Designing a nanobody against an ABC transporter Uup C-terminal domain-containing protein

The starting design is a 126-residue nanobody that sits along the helices and acidic tail of its target, an ABC transporter Uup C-terminal domain-containing protein from Bacilli. All structures and binding effects here are computed estimates, untested by experiment.

Target sequence: MNELQYENNLVLLGQLRDQLQRLEETDYMTAYYKGYSASGATLEEIKAELQMLEAQIHKLEEELDDFEW

Starting nanobody: QVQLVESGGGPVEAGGSLRLSCAASGRTRSARALAWFRQAPGKEREFLSVLFKYDPNASIADSVKGRFTMSRDPAKITVYLQMNGLKPEDTAVYYCAASRTVSPLRARLPESYDDWGQGTQVTVSS

A model of the two together, with the target as the first chain:
């Protein structure tokens, strides 16, 4: 992995983490109480999106795991 | 299993500063988050801050934002908690912890952490 690919992966990872946080803190709770999130997603759609997003993050981190903390 | 060793605690006067260190060793590749918690006598563990692997920016709990900052050493697997403007209410045992979680929400929960240090005591006198 070259330096440009590494830096792009870090940016993407940050974006995915931000998206995960929004889903967990806001969209999940709104859909749970109102039946739909602000974007119109049902709770089941949000649960599916959470699972896909966590899998994406794990896969990207595995590509980066040659780097130590 | 990640081994974590906290240091830098001790007595300090109100208004003072301390920097805590947490050295990580062992199977550190599996750790996705390193966090600081504290526990005052008779209280539950309180989340203070977390740093995710591959994220240059730490998240800090609102209760200590502006006074506490978290950083990592670029040369070794060590994270720091810089504590400024210390108050008697900050008196607690401070813990470093490691988790495999990638979730910002779950990283605030002590039950998400697999490995814990033994803690370092901070005592703030008035």
């Amino acid at each position: 992995m070259n330096e440009l690919q590494y830096e792009n992966n870090l940016v993407l990872l940050g974006q995915l983490r931000d998206q995960l946080q929004r889903l967990e803190e806001t969209d999940y709770m709104t859909a749970y109480y109102k039946g739909y999130s602000a974007s119109g997603a049902t709770l089941e759609e949000i649960k599916a999106e959470l699972q896909m997003l966590e899998a994406q993050i794990h896969k990207l981190e595995e590509e980066l795991d040659d780097f130590e903390w | 299993q990640v081994q974590l060793v906290e240091s830098g605690g001790g007595p300090v006067e109100a208004g003072g500063s301390l920097r805590l260190s947490c050295a990580a060793s062992g199977r550190t590749r599996s750790a996705r988050a390193l966090a600081w918690f504290r526990q005052a006598p008779g209280k539950e563990r309180e989340f203070l801050s977390v740093l995710f692997k591959y994220d240059p920016n730490a998240s800090i709990a609102d209760s200590v934002k502006g006074r506490f900052t978290m950083s990592r050493d670029p040369a070794k697997i060590t994270v720091y908690l810089q504590m400024n403007g210390l108050k008697p209410e900050d008196t607690a045992v401070y813990y470093c912890a490691a988790s495999r979680t990638v979730s910002p929400l779950r990283a605030r929960l002590p039950e998400s952490y697999d490995d814990w240090g033994q803690g370092t005591q901070v005592t703030v006198s008035s």

Numbering runs sequentially along each chain, without an antibody scheme. The binder's CDR1 and CDR2 meet the target's end, around D65 and W69, with CDR2 also reaching target L13 and R17. CDR3 lies against target L20, Q21, E24 and I57. Each round changes the parent sequence, the best binder so far.

Round 1. What does A31S/V102I do? Prediction: the pair is neutral, and the parent sequence stays. Binder S31 keeps alanine's backbone hydrogen bond to target W69 but loses its packing there. The larger I102 still meets target I57, adding contact with E54 and H58 and a backbone hydrogen bond to R17. Gains and losses may cancel.

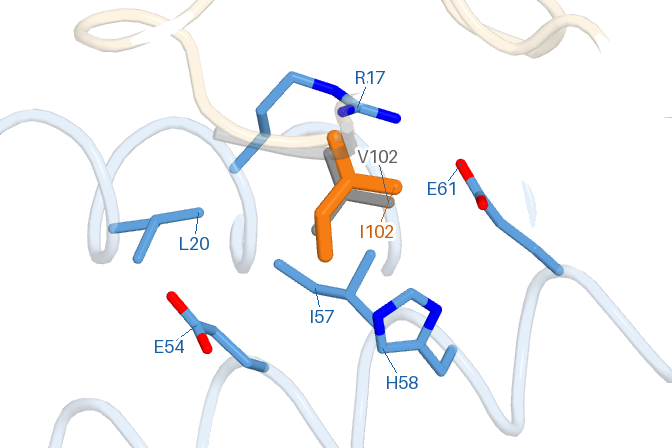
V102I near target R17, E54, I57 and H58, with the old side chain gray, the new one orange and the target blue. Each close-up shows one of several predicted models, with close polar atoms joined by dashes; some don't hold up in repeat predictions, and the text doesn't count them.

Round 2. How does R100K/D114A fare? Prediction: the modelled interaction gets stronger, and this becomes the parent sequence. Binder position 100 only grazes target H58 either way, and 114 has no stable contact. Elsewhere, binder T28 and L105 gain backbone hydrogen bonds to target W69 and E24, respectively. The benefit may be indirect, perhaps from removing negative charge near an acidic target.

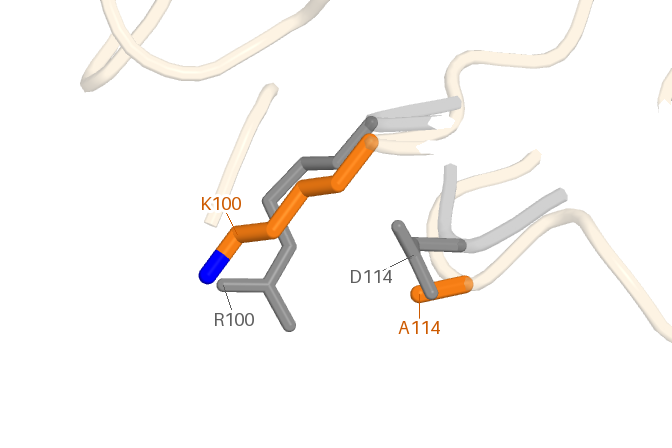
R100K/D114A, with no target residue close enough to draw.

Round 3. What follows from K53M/R106K? Prediction: the effect is strongly negative, and no reliable pose emerges. Binder K53 normally forms a salt bridge with target D65, hydrogen-bonds to the F67 backbone and rests against W69. Methionine lacks the charge for that bridge. At binder 106, lysine stays positive but may not reproduce arginine's bridges to target E24 and E54.

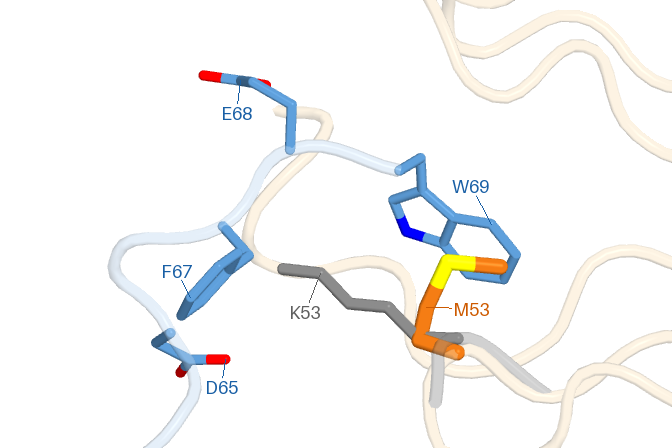
K53M laid onto the earlier pose, beside target D65, F67, E68 and W69.

Round 4. And A31F/F52P? Prediction: the pair is deleterious, leaving the binder's placement uncertain. In the parent sequence, A31 makes a backbone hydrogen bond to target W69, and F52 lies against target R17. Phenylalanine may crowd the first site, while proline removes the aromatic face at the second and could distort CDR2.

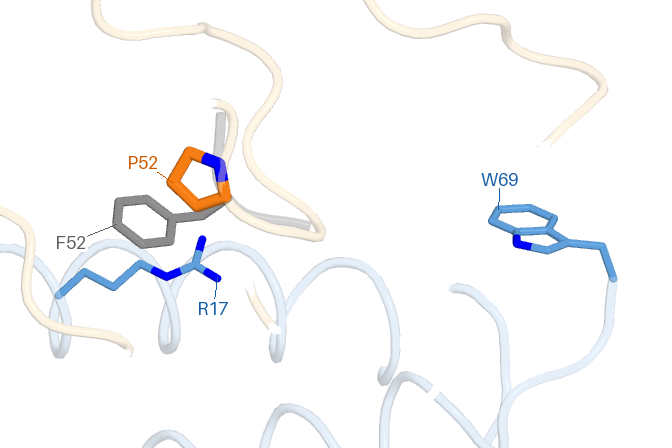
F52P with target R17 and W69.

Round 5. What happens with S103G/R106Q? Prediction: the modelled interaction gets much weaker, with no dependable pose. Glycine lacks the hydroxyl with which binder S103 can hydrogen-bond to target E24. Uncharged glutamine cannot replace binder R106's salt bridges to target E24 and E54. Both changes plausibly loosen CDR3's hold on this acidic patch.

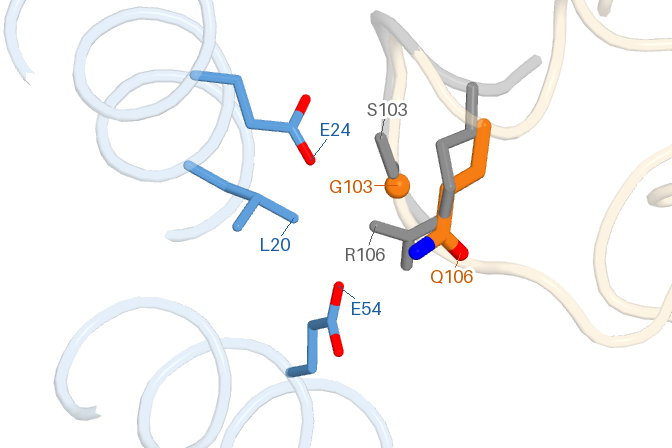
S103G/R106Q near target L20, E24 and E54.

Round 6. How does A31V/V102M compare? Prediction: it is highly deleterious, and the complex is unresolved. Branched valine could disturb binder A31's backbone bond to target W69. Long, flexible methionine may fit target I57 and H58 less well than binder V102 does. Size alone is an incomplete explanation, since round 1 tolerates isoleucine.

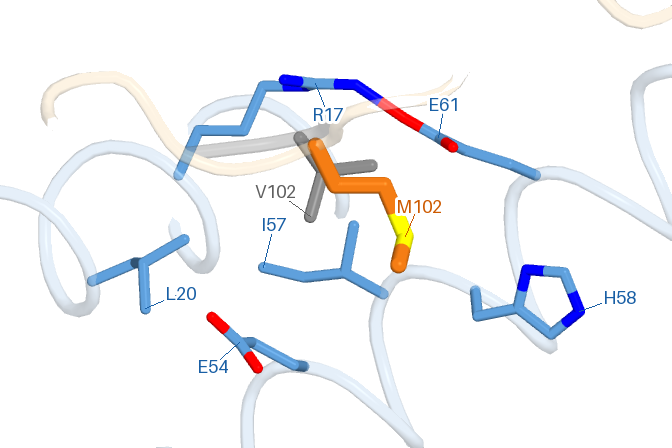
V102M among target R17, E54, I57 and H58.

Round 7. What about L34I/S103V? Prediction: the effect is sharply negative, with no trustworthy pose. Binder L34 touches target W69, and isoleucine branches differently despite its equal size. Valine at binder 103 offers a nonpolar group where serine hydrogen-bonds to target E24, probably a poor match for a carboxylate.

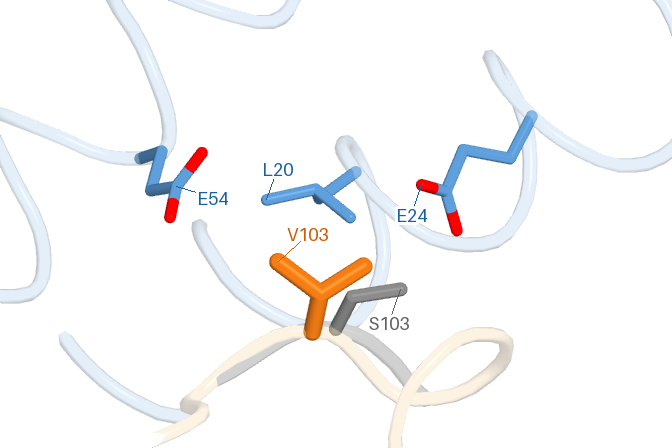
S103V beside target L20, E24 and E54.

Round 8. What does S103L/L105E bring? Prediction: a much weaker modelled interaction, without a settled pose. Binder 103 again loses its hydroxyl. Binder L105 leans on target E24 and makes a backbone hydrogen bond to it, so glutamate here would put like charges together, likely causing repulsion.

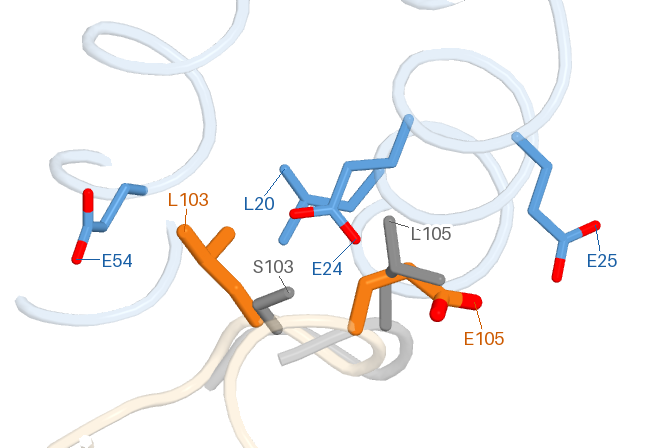
S103L/L105E near target E24, E25 and E54.

Round 9. How does R32Y/K53D turn out? Prediction: the pair is strongly deleterious, and the binder cannot be placed reliably. Binder R32 normally pairs with target E61 and D65, and binder K53 also with D65. Tyrosine removes one positive charge and aspartate reverses the other, probably spoiling the match to this acidic surface.

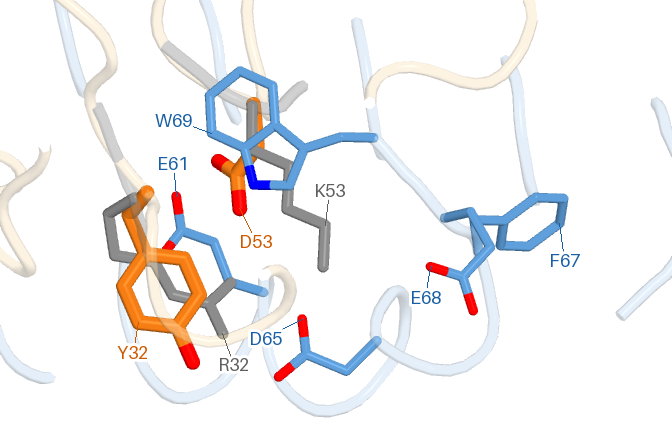
R32Y/K53D laid onto the earlier pose, near target E61, D65 and W69.

Round 10. What is the effect of R32W/L51I? Prediction: it is very negative, and the pose is uncertain. Bulky, uncharged tryptophan cannot make binder R32's salt bridges to target E61 and D65. Binder L51 only brushes target W69, making position 32 the likelier cause, though the round does not separate them.

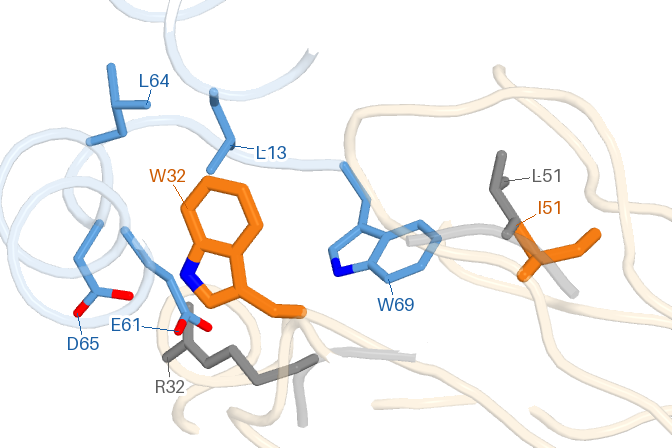
R32W/L51I with target E61, D65 and W69.

Round 11. Where does R29Y/K53F lead? Prediction: the modelled interaction gets far weaker, and no clear pose remains. Aromatic rings replace the charges that link binder R29 to target E68 and binder K53 to target D65. Phenylalanine might lie against target W69, but could not supply lysine's polar bonds.

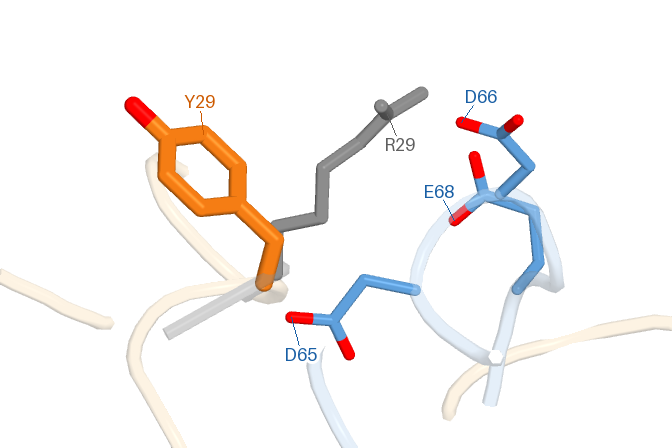
R29Y laid onto the earlier pose, beside target D65, D66 and E68.

Round 12. What comes of L34V/K53T? Prediction: the effect is heavily negative, without a credible pose. Both changes shorten binder side chains that touch target W69. Threonine is also uncharged, and probably too short to reach target D65 and the F67 backbone as lysine does.

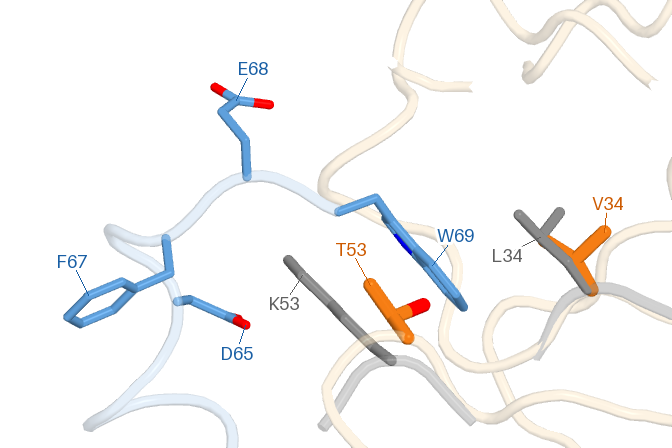
L34V/K53T laid onto the earlier pose, near target D65, F67 and W69.

Round 13. How does Y54F/P104F perform? Prediction: the pair is strongly beneficial and becomes the parent sequence. Binder F54 gives up tyrosine's hydrogen bonds to target L64 and D65 and its contact with L10, but nestles against L13, E61, L64 and D65. Binder F104 keeps proline's contacts with target L20 and Q21, adding packing against R17 and a backbone hydrogen bond to E24. Binder T28 and I77 also gain contact with target E68. Better nonpolar packing may explain the gain, but neither change can take sole credit.

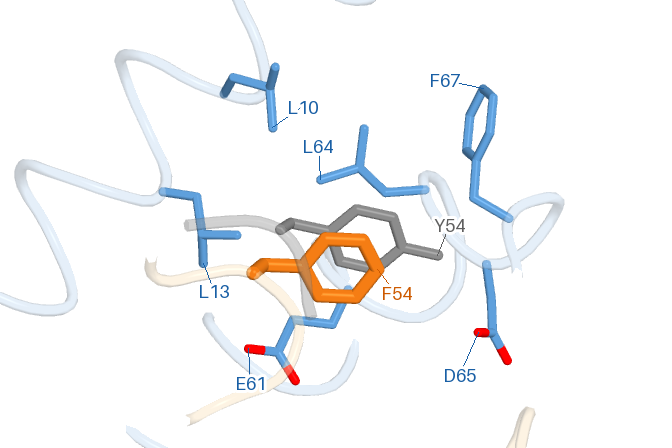
Y54F among target L10, L13, E61, L64 and D65.

Round 14. What does D55E/F104K do? Prediction: the modelled interaction gets much weaker. Binder E55 retains aspartate's salt bridge to target R17. Binder K104 gains one to target D18, but loses the ring's contact with L20 and the backbone bond to E24. Binder R29 also loses its bridge to target E68. The new charge pair and other added contacts apparently fail to compensate.

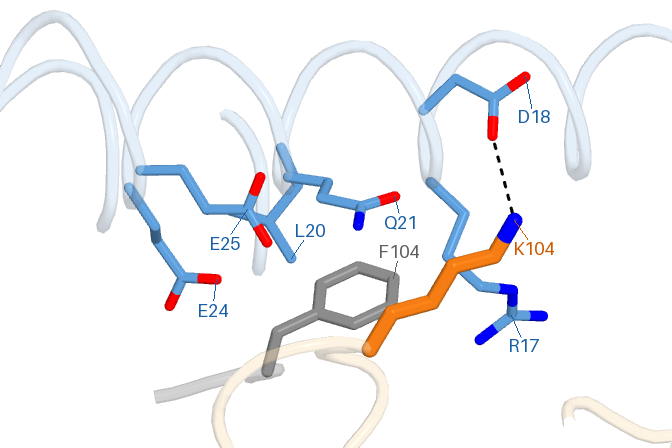
F104K near target R17, D18, L20, Q21 and E24.

Round 15. And F104P/A114D, which restores two starting residues? Prediction: the effect is strongly negative. Binder P104 still touches target R17, L20 and Q21 but loses the backbone bond to E24, as expected if that bond needs the amide hydrogen proline lacks. Binder 114 still has no stable contact, and binder K53 loses its bridge to target D65. Either reversal could be responsible.

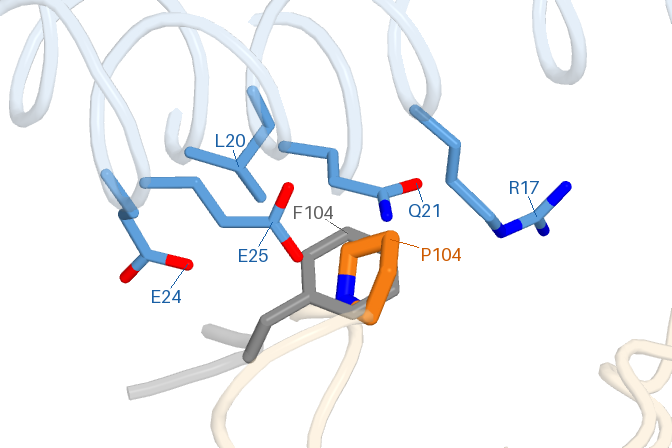
F104P beside target R17, L20, Q21 and E24.

Round 16. What results from A33P/K100N? Prediction: the pair is highly deleterious. Binder 33 loses its faint contact with target W69, while 100 still grazes target H58. Although binder K53 and F54 gain contacts, T28 loses its hydrogen bonds to target E68 and W69, and R29 its bridge to E68. Proline may reshape CDR1, and the lost lysine charge could also matter.

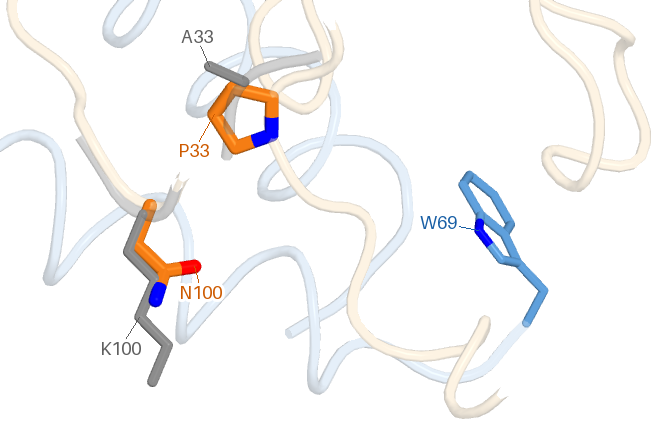
A33P/K100N with target W69.

The best design overall comes from round 13 and carries Y54F/R100K/P104F/D114A. Its modelled interface is confident, and its predicted interaction is much stronger than the starting design's.

Final nanobody: QVQLVESGGGPVEAGGSLRLSCAASGRTRSARALAWFRQAPGKEREFLSVLFKFDPNASIADSVKGRFTMSRDPAKITVYLQMNGLKPEDTAVYYCAASKTVSFLRARLPESYADWGQGTQVTVSS

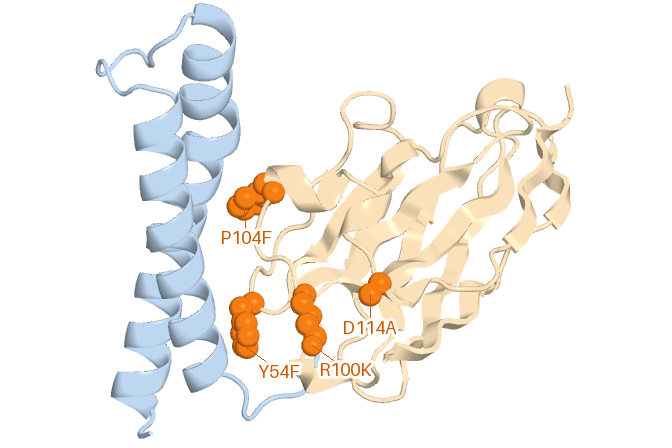
The final complex, with the target pale blue, the binder pale orange and side chains that differ from the start as orange spheres.

What does this target want? Because the changes come in pairs, individual preferences remain inferences. The predictions favor positive side chains facing the acidic surface: binder R29 at target E68, R32 at E61 and D65, K53 at D65, and R106 at E54. Binder D55 supplies the opposite charge for target R17.

They also favor phenylalanine at binder 54, against target L13 and L64, and at 104, against target R17, L20 and Q21, with F52 kept beside R17. Binder 102 suits valine or perhaps isoleucine near target I57. Target E24 is best met by the small, polar binder S103 and nonpolar L105, and target W69 by a small residue at binder 31 and leucine at 34. Away from direct contact, the K100/A114 combination is preferred.

The predictions argue against neutralizing or reversing the binder's interface positive charges, placing an acid beside target E24, removing the hydroxyl at binder 103, or putting proline at binder 33, 52 or 104.